# Fitting a helical minibinder to translation initiation factor IF-2

A surface that mixes hydrocarbon, charge and exposed backbone poses a chemical problem: a binder must cover the nonpolar groups without leaving the polar ones short of partners. This site on translation initiation factor IF-2 from Pseudomonadota presented all three, spread over several strands and their loops. A 76-residue minibinder met it with its second and third helices.

Target sequence: MSGMLSPERRETFLGNAEILEIFNITKVGKVAGCRVIEGSVERGAQVRLIRDNVVIHEGKLGTLKRFKDDVKEVHAGQECGMNFENYQDMRAGDVIECFRVEEIARTL

Starting binder: NPEYARVLAAALAWLDRARRRITDPELRAEFEALRASFEEEAERHRGSSNVALFEQIFGDIEAFVVELIEADERLQ

Here is the predicted structure of the unmutated complex.
């Protein structure tokens, strides 16, 4: 692998979820109730929020829970709650695209 | 949704019991604001089939309320 001197950034698709409803509780915060449609959603993953087929935000998943439990991942067909770091404008109907970013070292 | 209605009723009963554990005026005001917010959102979602989300939200509420109770007890 020659000719590449700087790290290459790769994105790996993990899954999609749809926001079904939003709970916004004073002092507790805003949580999106979601259903995973394809693949999986993972704690700590990068996410894109898609509205009307347009990416409206890209960021990082805040929390990921099933019922009362923090979980590492949620698979297609399951429901979960999530929020997003520094982002509160999510709405029912938004699609959450979950992916992982890796930096791949290049060798001379 | 009869499952949602049942879990909501249980949550409100729990909040009723917890309220009795909070006597400090400032802590009680925080509790009442939280409860009012929860009741408003629960009503908005009355038709929901997503009991898992409801249970997640109420778990977070329980944790916050326990902190209020512990804070109130330290003022004893």
């Amino acid at each position: 692998m020659s000719g590449m001197l700087s790290p290459e950034r790769r994105e790996t698709f993990l899954g999609n979820a749809e926001i079904l409803e939003i709970f916004n509780i004073t002092k507790v915060g805003k949580v999106a109730g979601c259903r995973v449609i394809e693949g999986s959603v993972e704690r700590g993953a990068q996410v894109r929020l898609i509205r009307d087929n347009v990416v409206i935000h890209e960021g990082k998943l805040g929390t990921l829970k099933r019922f009362k439990d923090d979980v590492k991942e949620v698979h297609a067909g399951q429901e979960c709650g999530m929020n997003f770091e520094n982002y509160q404008d999510m709405r029912a109907g938004d699609v959450i695209e979950c992916f992982r970013v890796e930096e791949i070292a290049r060798t001379l | 949704n009869p499952e949602y209605a049942r879990v909501l009723a249980a949550a409100l009963a729990w909040l009723d019991r917890a309220r009795r554990r909070i006597t400090d005026p400032e802590l009680r005001a925080e509790f009442e604001a939280l409860r009012a917010s929860f009741e408003e959102e629960a009503e908005r979602h009355r038709g929901s089939s997503n009991v898992a989300l409801f249970e997640q939200i109420f778990g977070d509420i329980e944790a916050f309320v326990v902190e209020l109770i512990e804070a109130d007890e330290r003022l004893q």

All structures and changes in binding were predicted by computation, and none was confirmed by measurement. Each trial made replacements in the best binder so far, called the parent.

## Trial 1: Ser37Arg

With arginine in place of Ser37, the predicted interface was worse than that of the parent. On helix 2, the serine had hydrogen-bonded to both the side chain and backbone of target Thr26. The variant could not be placed reliably, but a long arginine would probably struggle to reproduce those close bonds.

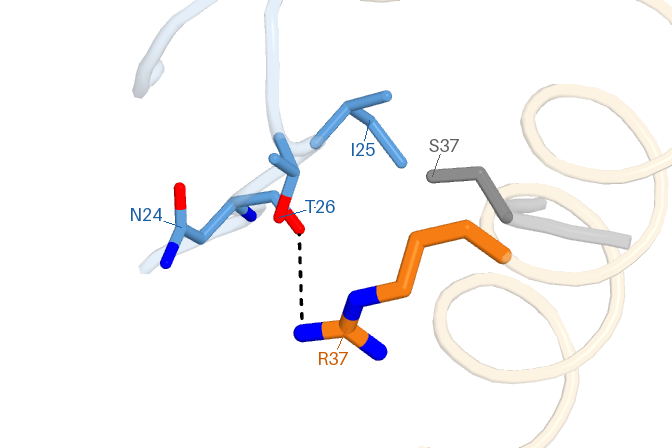
Arginine (new, orange) in place of Ser37 (old, gray), beside target Asn24, Ile25 and Thr26 (blue). These views use one predicted model apiece and draw its polar contacts as dashes; the text goes by what most predictions agree on, which may be fewer bonds.

## Trial 2: Asn50Tyr

With tyrosine in place of Asn50, the binder was predicted to hold the target about as tightly as the parent did. The loop asparagine had only grazed the target, whereas the ring lay against target Leu20, Glu21 and Glu79, and binder His45 gained a hydrogen bond to that same Glu21. The added contact brought no clear benefit, and asparagine stayed.

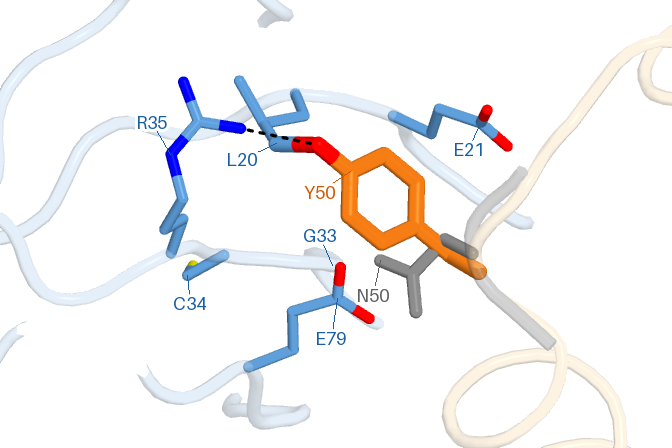
Tyrosine in place of Asn50, near target Leu20, Glu21 and Glu79.

## Trial 3: Phe64Gln

Modelling suggested that glutamine in place of Phe64 left affinity roughly where it was. The helix 3 ring had rested on target Lys27. Glutamine's position was uncertain, but the result implied that the ring contributed little. The parent was retained.

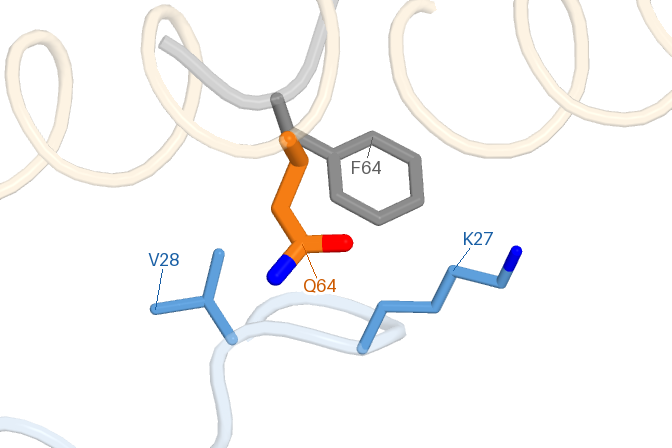
Glutamine in place of Phe64, near target Lys27 and Val28.

## Trial 4: Ser37Arg, His45Lys, Gln56Phe

With arginine in place of Ser37, lysine in place of His45 and phenylalanine in place of Gln56, the computed interaction was weakened. The original residues had hydrogen-bonded to the target backbone at Thr26, Ile22 and Gly81, respectively. No dependable structure emerged, and since the arginine had been unfavorable alone, the other replacements could not be judged.

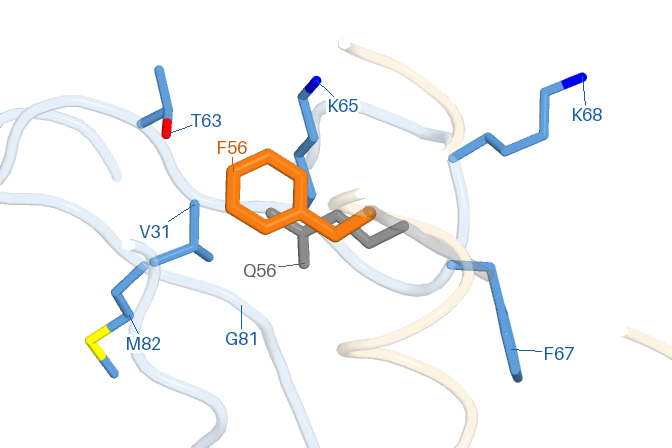
Phenylalanine in place of Gln56, near target Lys65, Phe67 and Gly81.

## Trial 5: Gln56Ala

With alanine in place of Gln56, the predicted interface was better than the parent's. On helix 3, glutamine had touched target Lys65 and hydrogen-bonded to the backbone of target Gly81. Alanine kept the lysine contact, and its own backbone bonded to that of target Phe67. Binder Glu41 gained a hydrogen bond to the backbone of target Asn24, while binder Phe54 left target Phe23. The small methyl group may have let the helix settle closer. This variant became the parent.

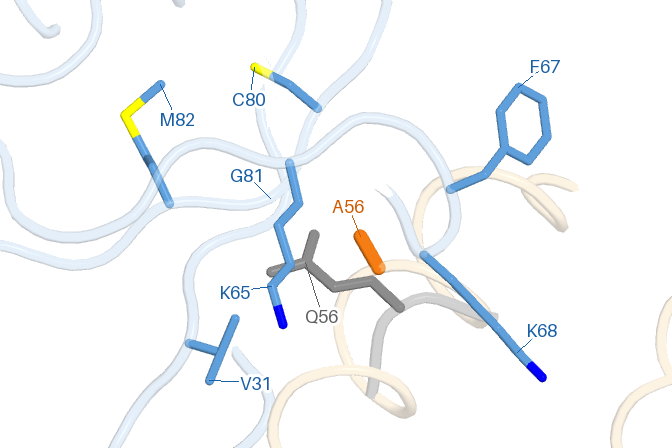
Alanine in place of Gln56, near target Lys65, Phe67 and Gly81.

## Trial 6: Asn50Pro, Glu55Phe, Phe64Arg

Carrying proline in place of Asn50, phenylalanine in place of Glu55 and arginine in place of Phe64, the design was predicted to bind far more loosely. Binder Glu55 had lain against target Phe67 and Lys68, and binder Phe64 against target Lys27. Removing an acid and adding a base near lysines may have been costly, although no reliable structure supported this and no replacement was isolated.

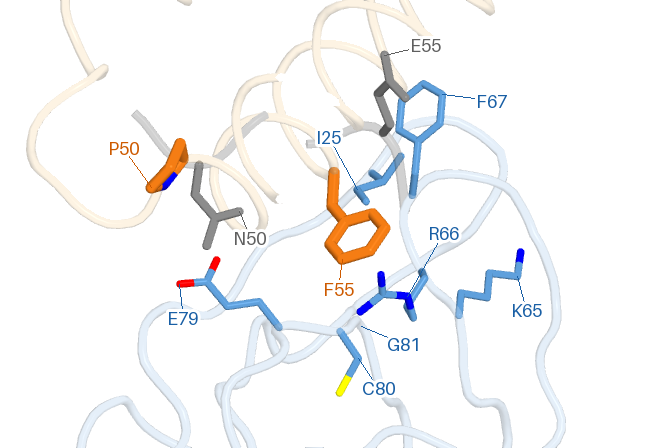
Phenylalanine in place of Glu55 and proline in place of Asn50, with target Lys65, Phe67 and Glu79.

## Trial 7: Asn50Lys, Gly59Tyr

Modelling suggested that lysine in place of Asn50 and tyrosine in place of Gly59 lowered affinity. Both original residues had only brushed the target, the helix 3 glycine at target Lys65. A bulky ring might have crowded that spot, but the variant's arrangement was unresolved, and either replacement could have been responsible.

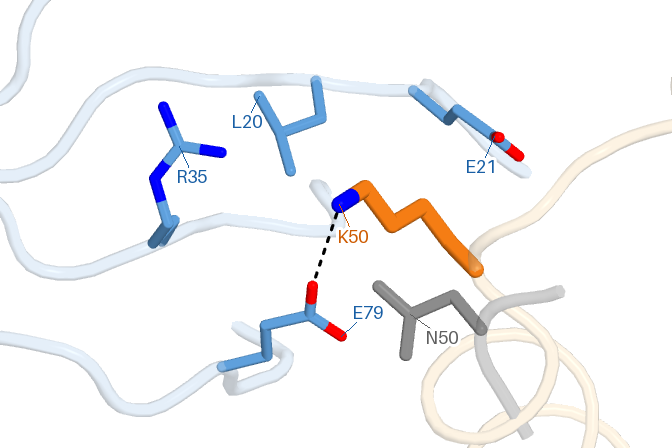
Lysine in place of Asn50, near target Glu21, Arg35 and Glu79.

## Trial 8: Glu41Ser, Asn50Lys, Gly59Glu

In the variant with serine in place of Glu41, lysine in place of Asn50 and glutamate in place of Gly59, the predicted interaction was weakened. From helix 2, Glu41 had stretched along target Phe23, Asn24 and Ile25, bonding to the asparagine's backbone. Serine was probably too short to do likewise, but without a trustworthy structure or single replacements, the cause remained open.

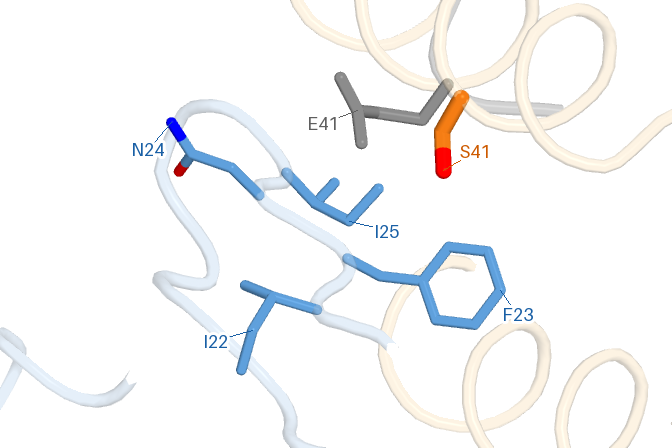
Serine in place of Glu41, near target Phe23, Asn24 and Ile25.

## Trial 9: Asp60Phe

With phenylalanine in place of Asp60, the predicted interface was far better than the parent's. The helix 3 aspartate had formed a salt bridge with target Lys65. The ring instead spread over target Val31, Thr63, Lys65, Gly81, Met82 and Asn83. Elsewhere, binder Glu30 reached target Lys27, and binder Leu53 reached target Leu20 and Cys34.

A surface salt bridge often yields little because both charges must give up water. Burying this broad patch, where even lysine and threonine offer hydrocarbon, was probably worth more. The phenylalanine was carried forward.

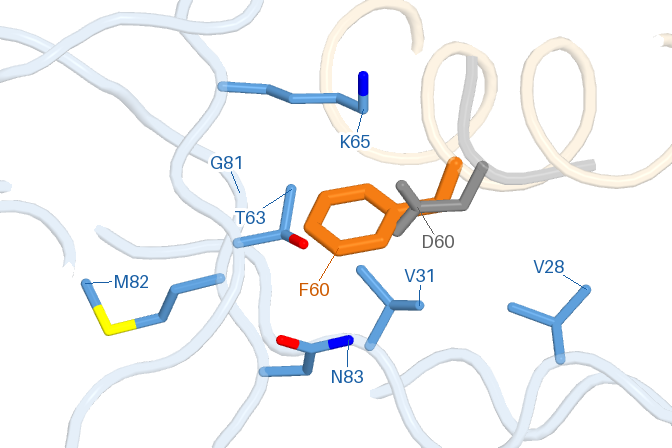
Phenylalanine in place of Asp60, near target Val31, Thr63, Lys65 and Met82.

## Trial 10: His45Arg, Ala52Trp

With arginine in place of His45 and tryptophan in place of Ala52, the design was predicted to bind far more loosely. Arginine kept histidine's contacts and added a salt bridge to target Glu21. Tryptophan, early in helix 3, kept alanine's contacts with target Phe67 and Glu79 and added target Leu20, Gly33 and Cys80. However, binder Leu53 traded target Leu20 and Cys34 for Phe23, and binder Asn50 lost target Glu79. The indole may have displaced its neighbors, though the contacts did not clearly explain so large a loss.

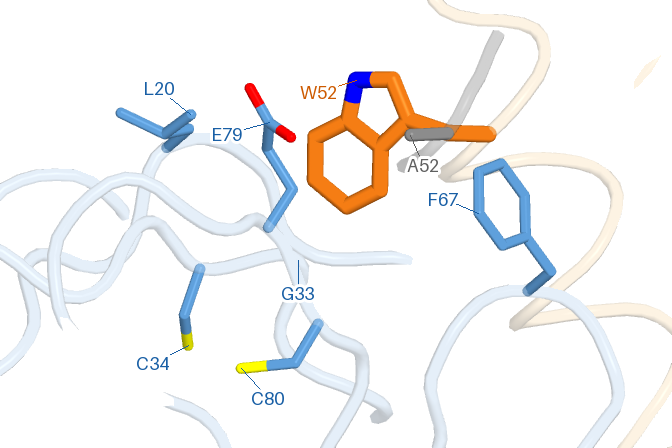
Tryptophan in place of Ala52, near target Leu20, Phe67 and Glu79.

## Trial 11: Glu55Asp

Modelling suggested that aspartate in place of Glu55 left affinity about where it was. The shorter acid still met target Phe67 and also touched target Lys68, while binder Asn50 lost target Glu79. Either acid seemed acceptable here, and glutamate stayed.

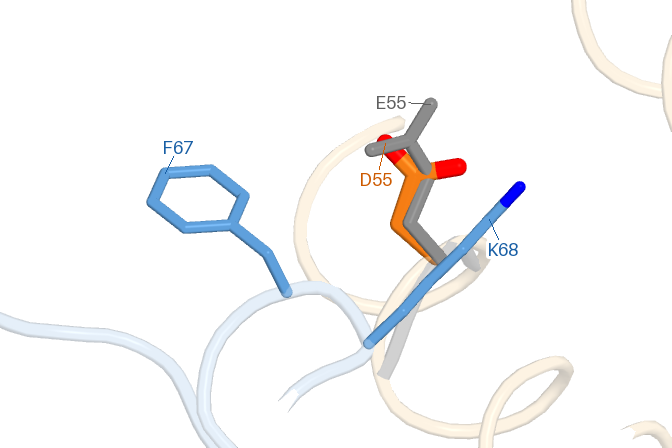
Aspartate in place of Glu55, beside target Phe67 and Lys68.

## Trial 12: Phe60Leu

With leucine in place of Phe60, the computed interaction was weakened. Leucine covered most of the same patch but missed target Asn83. Hydrophobic character alone apparently could not match the reach of a flat ring.

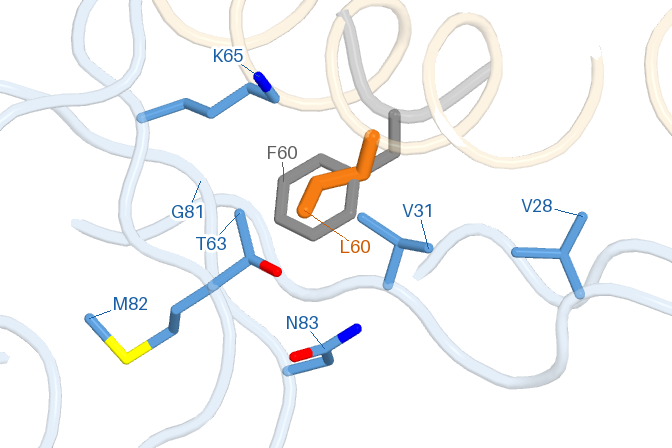
Leucine in place of Phe60, near target Val31, Met82 and Asn83.

## Trial 13: Ala56Phe, Ile57Phe, Phe60Asp

With phenylalanine in place of both Ala56 and Ile57, and aspartate in place of Phe60, the predicted interface was far worse than the parent's. The alanine had sat against target Phe67 and Cys80, and the isoleucine against target Phe23, Val31 and Gly33. The new complex was poorly defined, but rings at these positions evidently did not make up for the one removed.

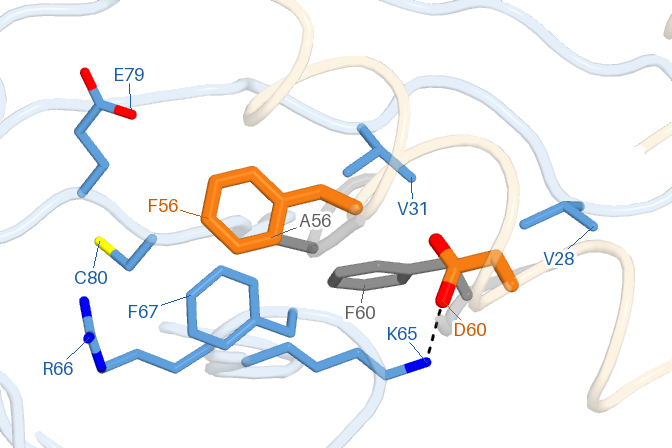
Aspartate in place of Phe60 and phenylalanine in place of Ala56, with target Val31, Lys65 and Phe67.

## Trial 14: Ser49Gly, Phe54Leu

With glycine in place of Ser49 and leucine in place of Phe54, the design was predicted to bind more tightly. Neither position, one in the loop and one on helix 3, made steady target contact before or after. Binder Phe60 gained target Val28, while binder Asn50, Leu53 and Ala56 lost packing against target Glu79, Cys34 and Phe67, respectively. Direct contacts did not explain the gain, which may have reflected a shift of the helix. Both replacements were kept.

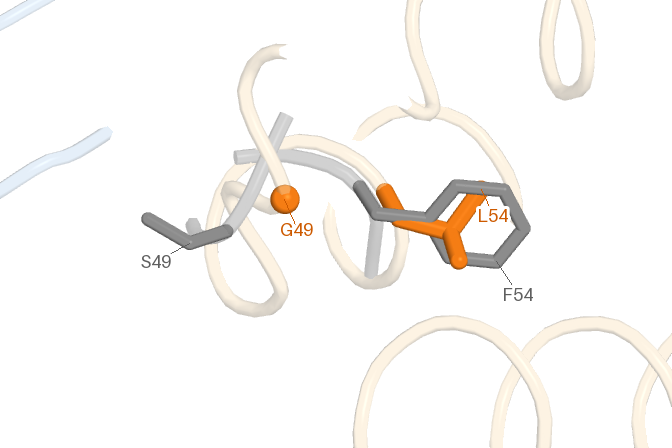
Leucine in place of Phe54 and glycine in place of Ser49, with no target residue near enough to draw.

## Trial 15: Leu53Lys

Modelling suggested that lysine in place of Leu53 left affinity far lower than before. This helix 3 leucine had nestled among target Leu20, Glu21, Gly33 and Glu79. Lysine could not be positioned with confidence; burying its charge probably cost more than the nearby acids could repay.

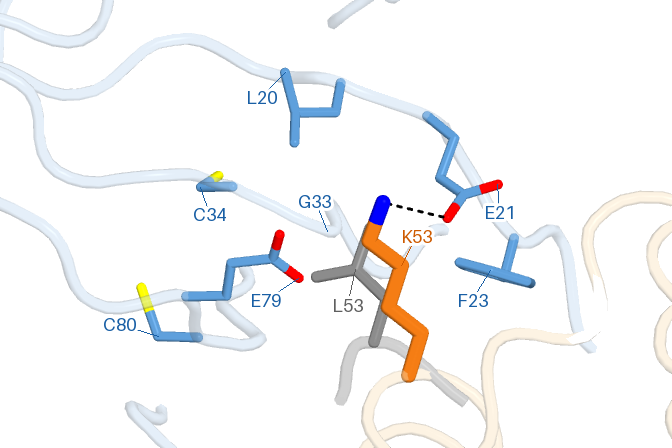
Lysine in place of Leu53, near target Leu20, Glu21, Gly33 and Glu79.

## Trial 16: Phe60Asp

With aspartate in place of Phe60, the predicted interaction was greatly weakened. The salt bridge to target Lys65 returned, but the ring's broad packing vanished, and binder Leu53 moved from target Leu20 and Glu79 to Phe23. A new hydrogen bond from binder Asn50 to target Glu21 did not compensate.

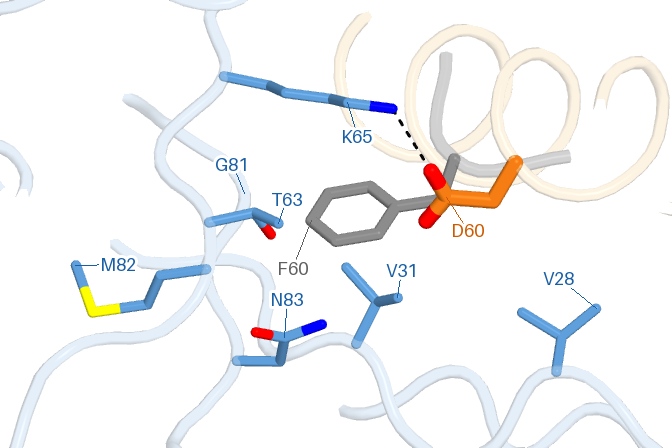
Aspartate in place of Phe60, near target Val28, Val31 and Lys65.

## Trial 17: Ala52Pro, Ile57Ala, Ile61Val

With proline in place of Ala52, alanine in place of Ile57 and valine in place of Ile61, the predicted interface was better than the parent's. Proline retained target Phe67 and Glu79, valine retained target Ile25, and alanine kept target Phe23 but lost Val31. Binder Leu53 gained target Phe23, while binder Glu41 lost target Ile25. Proline often suits the first turn of a helix, and smaller side chains may have eased the fit, but their effects could not be separated. All three were carried forward.

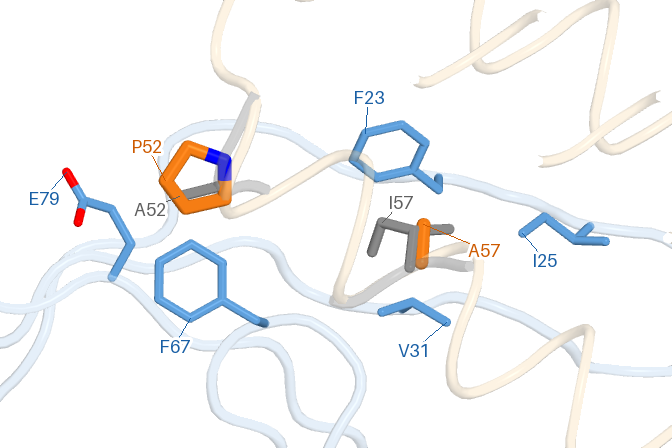
Alanine in place of Ile57 and proline in place of Ala52, with target Phe23, Val31, Phe67 and Glu79.

## Trial 18: Leu34Val, Gly59Ser

With valine in place of Leu34 and serine in place of Gly59, the design was predicted to bind far more loosely. Both positions had previously skimmed the target. Valine, on helix 2, now pressed against target Thr26 and Lys27, and serine hydrogen-bonded to target Lys65 and the backbone of Lys68. Meanwhile, binder Ser37 lost bonds to target Thr26 and the Asn24 backbone, and binder Glu30 left target Lys27. The new contacts may have disturbed more valuable ones.

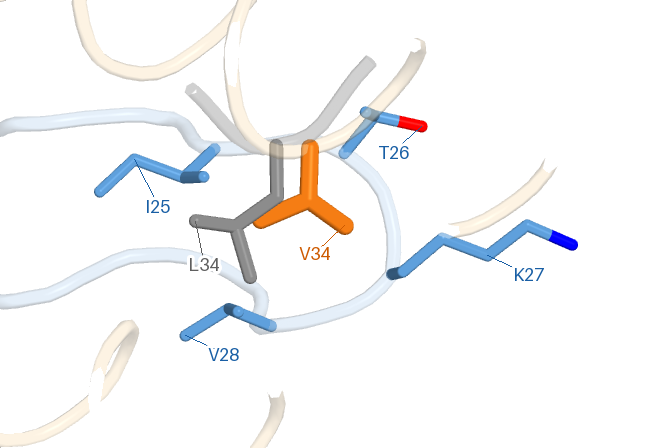
Valine in place of Leu34, near target Ile25, Thr26 and Lys27.

## Trial 19: Phe60Asp

Modelling suggested that aspartate in place of Phe60 left affinity far lower than in this parent too. Aspartate paired with target Lys65 and touched target Val28 but abandoned the rest of the patch. Binder Ser37 also lost hydrogen bonds to target Asn24 and Thr26, suggesting that the ring helped seat helix 2 as well.

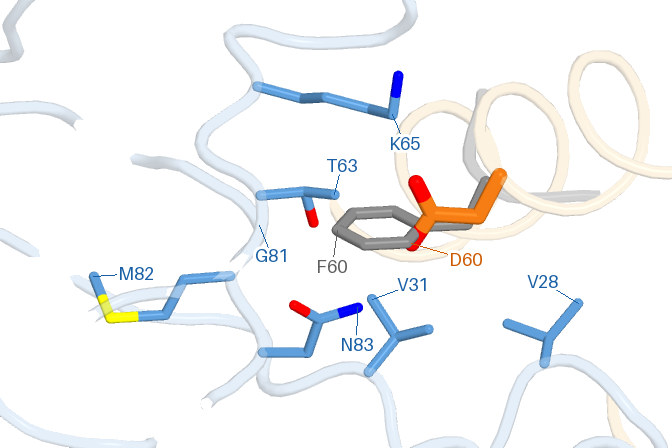
Aspartate in place of Phe60, near target Val28, Lys65 and Met82.

## The final design

The best design came from trial 17 and was predicted to bind far more tightly than the starting binder. Its new residues were Gly49, Pro52, Leu54, Ala56, Ala57, Phe60 and Val61.

Final binder: NPEYARVLAAALAWLDRARRRITDPELRAEFEALRASFEEEAERHRGSGNVPLLEAAFGFVEAFVVELIEADERLQ

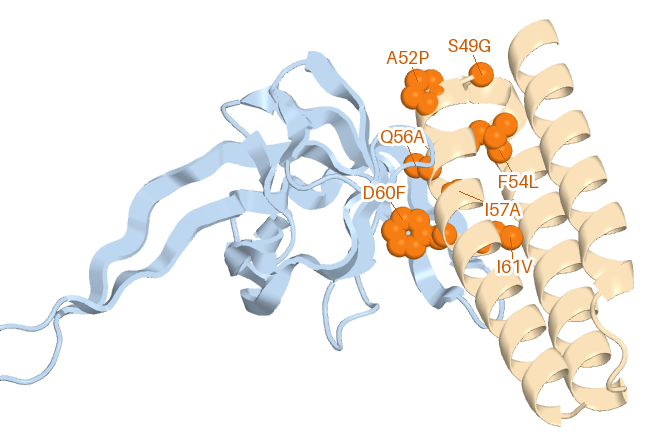
The final complex, with the target pale blue, the binder pale orange and the changed side chains as orange spheres.

## What the target wanted from a binder

Above all, the predictions favored an aromatic ring at binder position 60, covering the patch around target Val31, Lys65 and Met82. Leucine served less well, and aspartate far less. They also favored nonpolar leucine over lysine at 53, and small alanine over glutamine at 56. Pro52, Ala57 and Val61 were supported only as a group, as were Gly49 and Leu54.

On binder helix 2, the favored designs kept Ser37, Glu41 and His45, polar side chains that bonded to the target backbone from Ile22 to Thr26. Binder position 55 accepted either acid, while 50 tolerated tyrosine and 64 glutamine.

The predictions disfavored arginine at binder position 37, along with combinations that put large rings at 52 or 56 or replaced Gly59. Extra contacts, even salt bridges and hydrogen bonds, were a poor guide to predicted affinity when established ones were lost in exchange.